Student: The target is the flagellar secretion chaperone FliS from Borreliaceae: MIAKENIYKQTQINTSNPLSILIMLYDKAIQDLKVAKELIQDGNWQNGIKANEKIFHAQEIITELMSTLNFEQGGNISTNLLSIYSFLNKELENVLLKKEIHKIDNVIKQLQILNLAWKKLGKKENNITHNKLGINIVS

The starting minibinder is: DLAAKYREYGDLMDEKVELEEEGTEEALKEAKKVKKKMKKLEKKMEKQLEEDLGEALEEAEEEYGDYFAFFRAQ

In silico complex, binder last:
């Protein structure tokens, strides 16, 4: 079910550009995983359950990132990103099933690398769009 | 290939942790070498990703008049 409000918000340039939404998803997943690490280090049974909930939520966010991909228009990079996201979710599954805790750090690091790249491109694209189109870009 | 670099980074981290858990002097020396390899790979991953994403966004803008065309759910 598609609400017209969601379509309208996606077409607004100044308040909800796709890169800002993407970066927010990365930040949320990274924060969830950092919280999960702290809960695991505290070591009690109830914190273990809460840690698993955070890891699962991070997996849901990564799955949402997969849904942002345009394979018809994105080509090779969309295929590569899908492979990366799939790998990260598998790494988190190994945390949940096999207690391979170091994989949380791996996923955090790889998400940070992706997030930084998107942030740098957001700065560059804003400058290019402003110069070429004469549109004020809300920073 | 970009995805292959991300998989390699994960494999190297698994290898580093296994060597650290083994704990012999020789294993710890090797773990340090793996850590240096990971740092070099990280820089390559950052550079390649920035280049590949930038190119894809530029192509989307040029072909479709909207660099957001790269994103499926607009």
């Amino acid at each position: 079910m598609i609400a017209k409000e969601n379509i309208y918000k996606q077409t607004q340039i100044n308040t909800s550009n796709p890169l800002s939404i993407l970066i927010m998803l990365y930040d949320k997943a990274i924060q969830d995983l950092k919280v999960a690490k702290e809960l695991i280090q505290d070591g009690n049974w109830q914190n273990g359950i809460k840690a698993n909930e955070k890891i699962f939520h991070a997996q849901e966010i990564i799955t949402e990132l997969m849904s942002t991909l345009n394979f018809e228009q994105g080509g090779n990079i969309s295929t590569n990103l899908l492979s990366i996201y799939s790998f990260l979710n598998k790494e988190l599954e190994n945390v949940l099933l096999k207690k391979e805790i170091h994989k949380i750090d791996n996923v955090i690091k790889q998400l940070q690398i992706l997030n930084l790249a998107w942030k740098k491109l957001g700065k560059k694209e804003n400058n290019i769009t402003h110069n070429k189109l004469g549109i004020n870009i809300v920073s | 290939d970009l995805a292959a670099k991300y998989r390699e980074y994960g494999d190297l981290m698994d290898e580093k942790v296994e060597l650290e858990e083994e704990g012999t002097e020789e294993a710890l020396k090797e773990a340090k070498k793996v850590k240096k390899k990971m740092k070099k790979l990280e820089k390559k991953m950052e550079k390649q990703l920035e280049e590949d994403l930038g190119e894809a966004l530029e192509e989307a803008e040029e072909e479709y008049g909207d660099y957001f065309a790269f994103f499926r759910a607009q």

Tutor: All structures and outcomes here are computed predictions, not assay results.

Student: Binder Y6 rests against target I84, Q110 and L114. Would Y to F at position 6 strengthen binding?

Tutor: Yes, predicted binding gets much stronger, and this candidate becomes the current lead. F6 keeps those partners, so this largely nonpolar site probably prefers a ring without a hydroxyl.

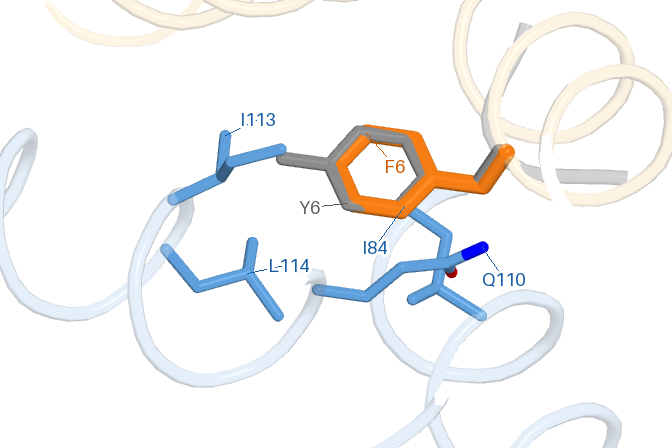
Y to F at position 6, old side chain gray and new orange, with target I84, Q110 and L114 in blue. Throughout, dashed lines are the polar contacts of just the one model drawn; a bond that most other predictions lack is treated as absent in the text.

Student: Binder R72, in the tail loop, has no steady contact. Does R to K there strengthen or weaken the complex?

Tutor: Neither, as modelled, so the current lead stays. K72 hydrogen-bonds to target T68 through the backbone, which needs no particular side chain.

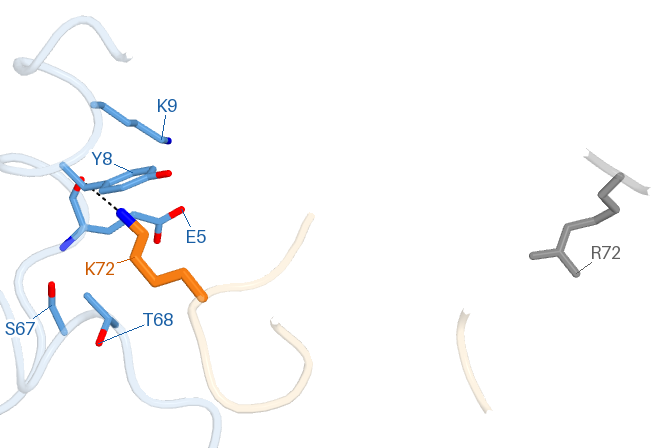
R to K at position 72, overlaid near target S67 and T68.

Student: Binder G10 grazes target F87, N106 and Q110. What is expected from G to E there?

Tutor: Likely much impaired binding. E10 gains a salt bridge to target K103 and a hydrogen bond to N106, but presses against E91. Charge repulsion and crowding may outweigh those gains.

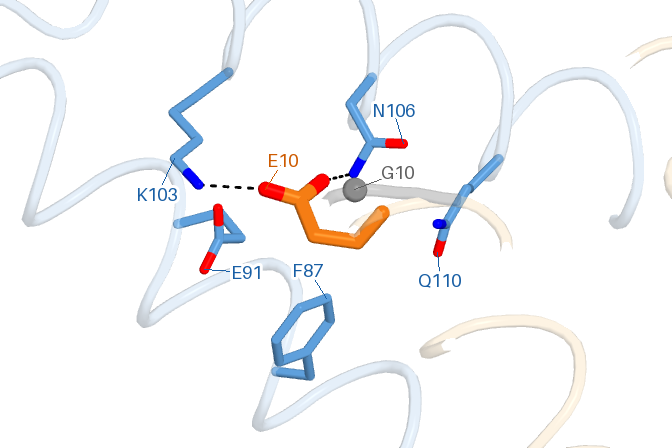
G to E at position 10, with target F87, E91, K103 and N106.

Student: Would binding strengthen with D to N at position 1, A to L at 3, F to L at 6 and Y to R at 64? Binder D1 and A3 meet target N80, F6 meets I84, Q110 and L114, and Y64 has no steady partner.

Tutor: No, it is predicted to weaken greatly. Binder L3 shifts to target S83 and F87, L6 loses L114, and N1 and R64 hold nothing steadily. Losing the ring may matter, but no edit is isolated.

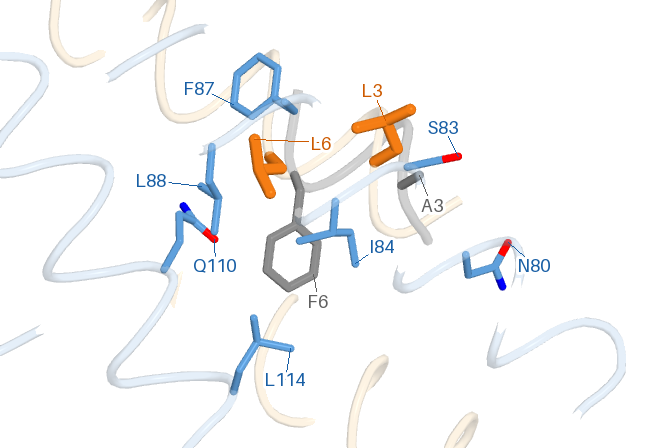
F to L at position 6 and A to L at 3, with target S83, F87 and L114.

Student: What about D to T at position 1, Y to T at 9, L to F at 49 and L to N at 53? Binder D1 brushes target N80, Y9 meets K109, and the leucines cover I77, I113, L114, A117 and W118.

Tutor: The predicted complex is far weaker, with no reliable pose to read contacts from. Polar asparagine may suit that hydrophobic surface poorly.

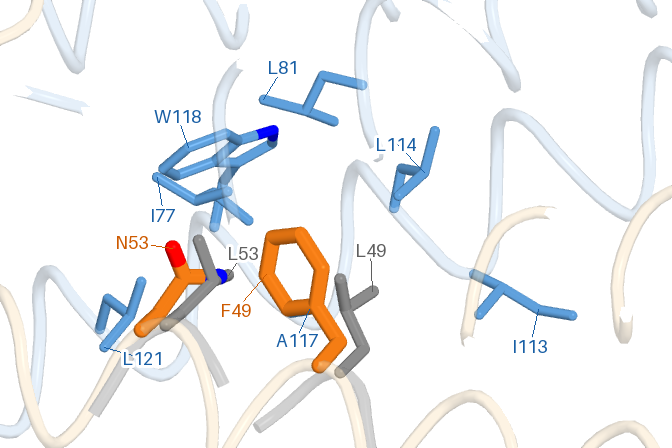
L to F at position 49 and L to N at 53, with target I77, L114 and W118.

Student: Binder R7 lies on target F87 and hydrogen-bonds to S83. What should R to K there do?

Tutor: Binding is likely comparable to the current lead. K7 keeps the contact with target F87, suggesting the lost hydrogen bond matters little.

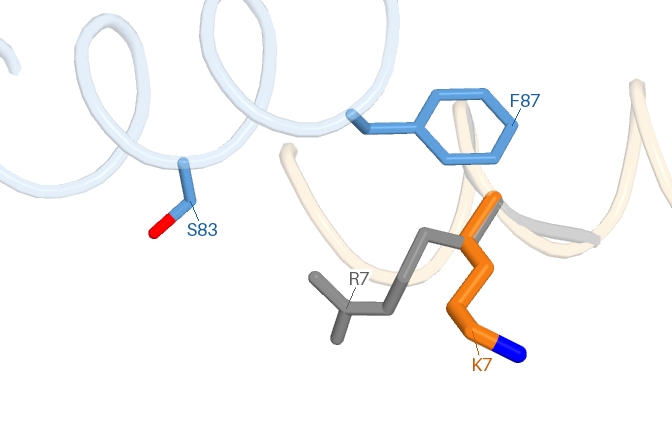
R to K at position 7, with target S83 and F87.

Student: Would D to T at position 14, L to F at 53, A to G at 56 and L to S at 57 tighten binding? Binder D14 pairs with target K103; the others line I77, A117, W118, L121 and E125.

Tutor: No, computed binding weakens sharply. Binder F53 keeps its partners, but T14 loses the salt bridge and S57 hardly reaches target L121. Glycine may also loosen the second helix, though these effects cannot be separated.

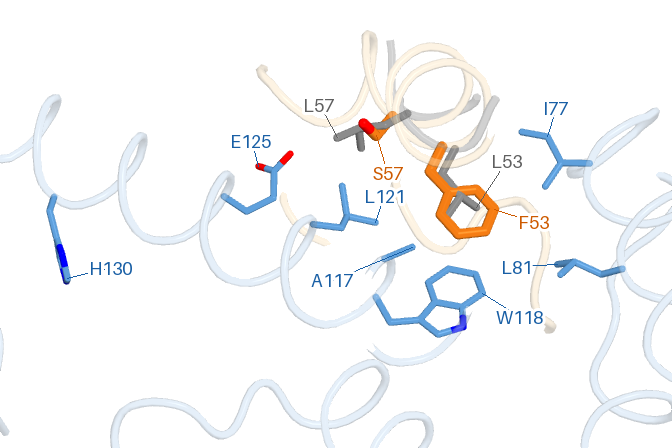
L to F at position 53 and L to S at 57, with target I77, W118 and L121.

Student: Take A to P at position 3, Q to S at 48, Y to P at 67 and F to L at 71. Of these, only binder A3 has a steady contact in the current lead, with target N80. Stronger or weaker?

Tutor: Stronger in the prediction, so all four edits join the current lead. Binder P3 nestles against target N80, S83 and I84, and L71 against P18, L22 and W118. Binder P67 skims target E125, while S48 stays free. Better packing at both ends may explain it, though no single edit can be credited.

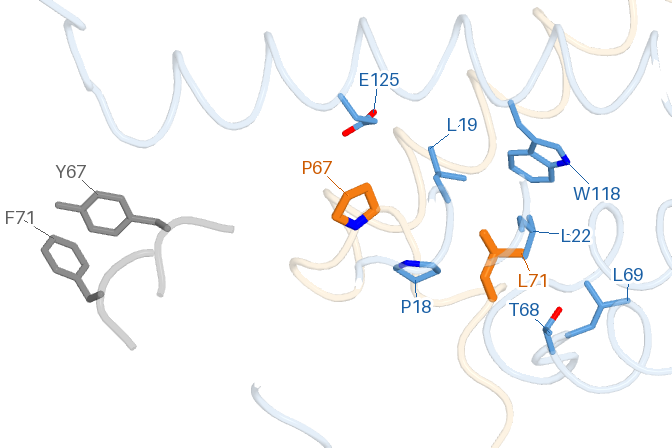
F to L at position 71 and Y to P at 67, overlaid with target P18, L22, W118 and E125.

Student: What is expected from P to N at position 3, E to Y at 42, L to E at 53 and G to Y at 54? Binder P3 sits as just described, E42 pairs with target K109, L53 contacts I77, L81, W118 and L121, and G54 grazes L121.

Tutor: Likely severely impaired binding, with no trustworthy pose. Burying a charge at 53 and removing a salt bridge are plausible causes.

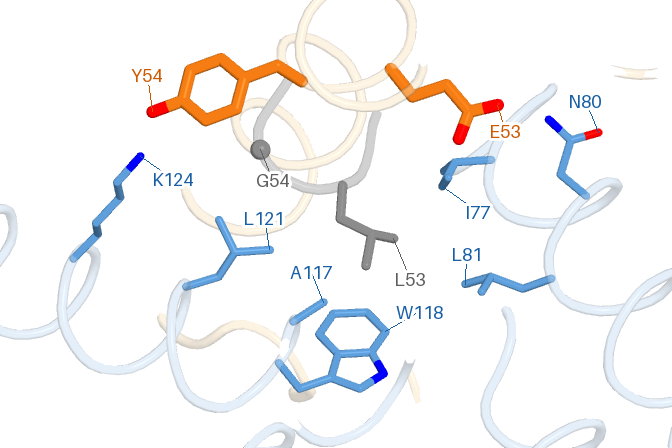
L to E at position 53 and G to Y at 54, laid onto the earlier pose near target I77, W118 and L121.

Student: Would binding improve with R to V at position 7, L to R at 49, L to K at 53 and A to L at 69? Binder R7 touches target F87, A69 touches Q73, and the leucines cover the patch around L114 and W118.

Tutor: No, predicted binding falls steeply, and the pose is again uncertain. That patch probably dislikes positive charge too, although the other edits may contribute.

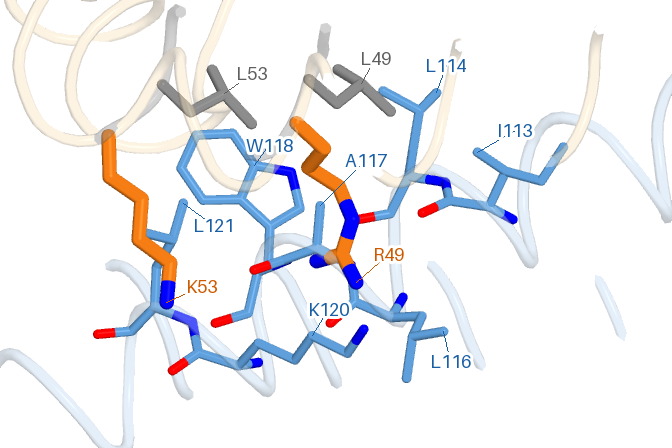
L to R at position 49 and L to K at 53, laid onto the earlier pose near target L114 and W118.

Student: Binder Y9 leans on target K109 and Q110. Does Y to R there strengthen or weaken the complex?

Tutor: Neither, by prediction, so tyrosine stays. R9 keeps both contacts and hydrogen-bonds to target N106; its long chain apparently substitutes for the ring.

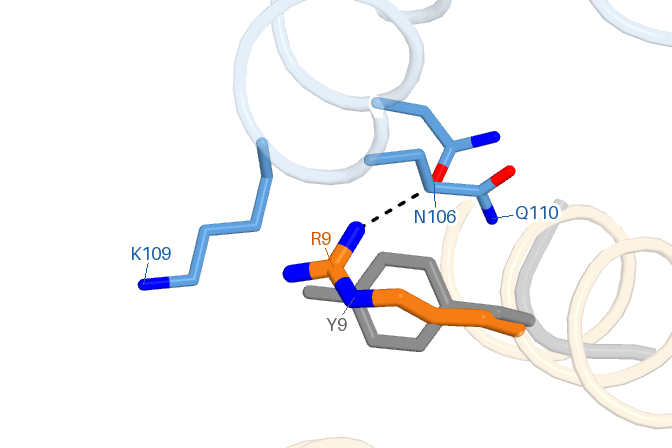
Y to R at position 9, with target N106, K109 and Q110.

Student: What is the outlook for A to E at position 56, L to Y at 57, Y to F at 64 and L to Q at 71? Their target partners are, respectively, I77; L121 and E125; Q73; and P18, L22 and W118.

Tutor: Likely impaired binding. Binder Q71 hydrogen-bonds to target T68 but loses P18, and E56 sits against I77. Polar groups on nonpolar surfaces may be the cost.

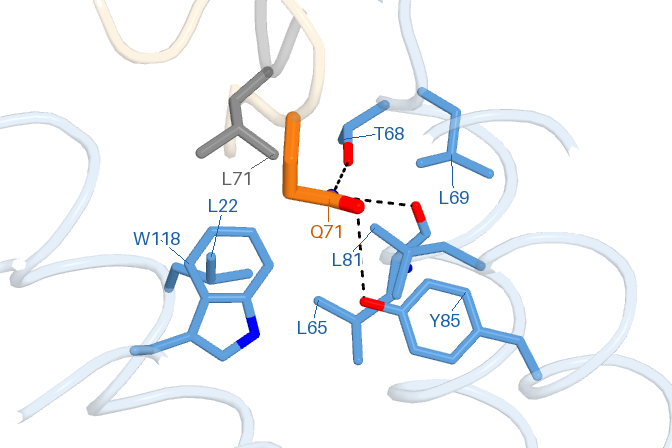
L to Q at position 71, with target L22, T68 and W118.

Student: Would A to T at position 56 alone, beside target I77, strengthen binding?

Tutor: No, it is expected to weaken. T56 still touches target I77, but binder L49 loses target I113 and L53 loses L81. The branched side chain may nudge the helix out of place.

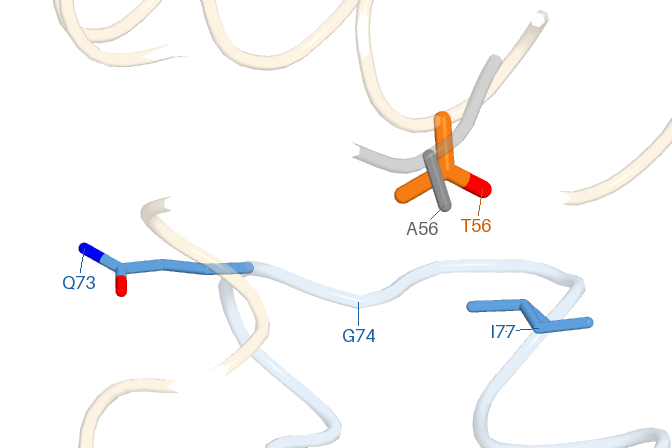
A to T at position 56, with target Q73, G74 and I77.

Student: Consider L to Q at position 2, M to A at 13, L to Y at 57 and A to H at 73. Their target partners are I84; H102, D105 and N106; L121 and E125; and T68. Stronger or weaker?

Tutor: Weaker, as modelled. Binder Y57 adds a hydrogen bond to target E125 and H73 keeps its backbone bond, but Q2 and A13 scarcely reach their partners. Lost packing along the first helix may be responsible.

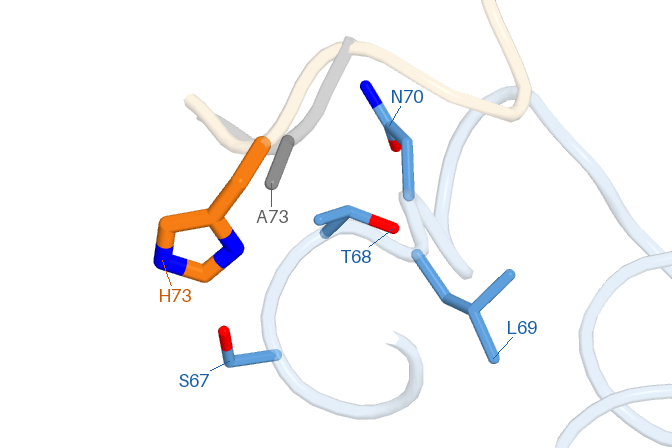
A to H at position 73, with target T68 and N70.

Student: What should follow from L to A at position 57, E to Q at 59, R to K at 72 and A to I at 73? Binder L57 meets target L121 and E125, E59 is free, and R72 and A73 bond to T68's backbone.

Tutor: Likely comparable binding, so the current lead stands. Binder A57 largely lets go, while K72 keeps its bond and I73 contacts target P18, L22 and T68. Gains and losses may cancel.

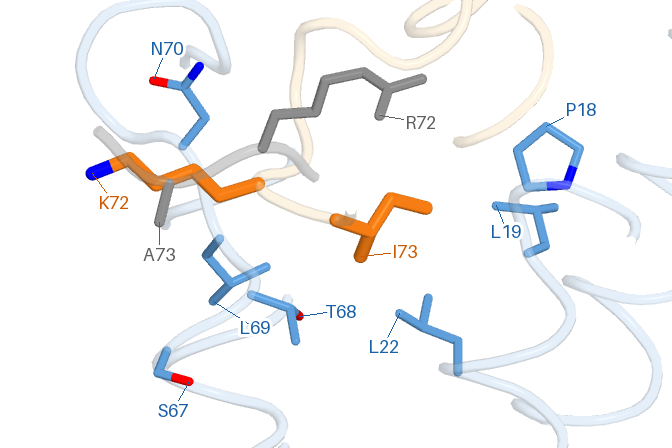
R to K at position 72 and A to I at 73, with target P18, L22 and T68.

Student: Binder A69 touches target Q73. Would A to Q there strengthen binding?

Tutor: No, predicted binding stays about the same. Q69 adds a hydrogen bond to target Q73, perhaps merely replacing bonds to water.

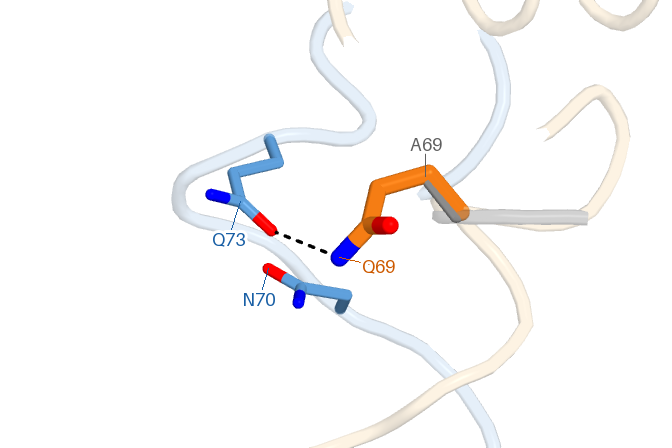
A to Q at position 69, with target N70 and Q73.

Student: Which candidate is best overall?

Tutor: The one carrying P3, F6, S48, P67 and L71, predicted to bind far better than the start: DLPAKFREYGDLMDEKVELEEEGTEEALKEAKKVKKKMKKLEKKMEKSLEEDLGEALEEAEEEYGDPFAFLRAQ

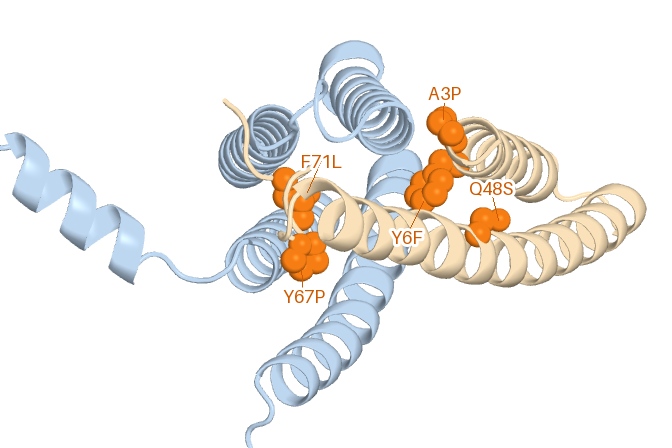
The final complex, target pale blue and binder pale orange, with side chains changed from the start as orange spheres.

Student: What does FliS want from a binder?

Tutor: The predictions favor hydrophobic packing, most clearly phenylalanine at binder position 6, against target I84 and L114, and a small alanine at 56. Grouped edits suggest keeping leucines at 49, 53 and 71, proline at 3, nonpolar side chains at 2 and 13, and acids at 14 and 42, facing target K103 and K109. Positions 7, 9, 69 and 72 tolerate some change. The predictions disfavor glutamate at 10, threonine at 56 and, less certainly, polar or charged residues at 49 and 53.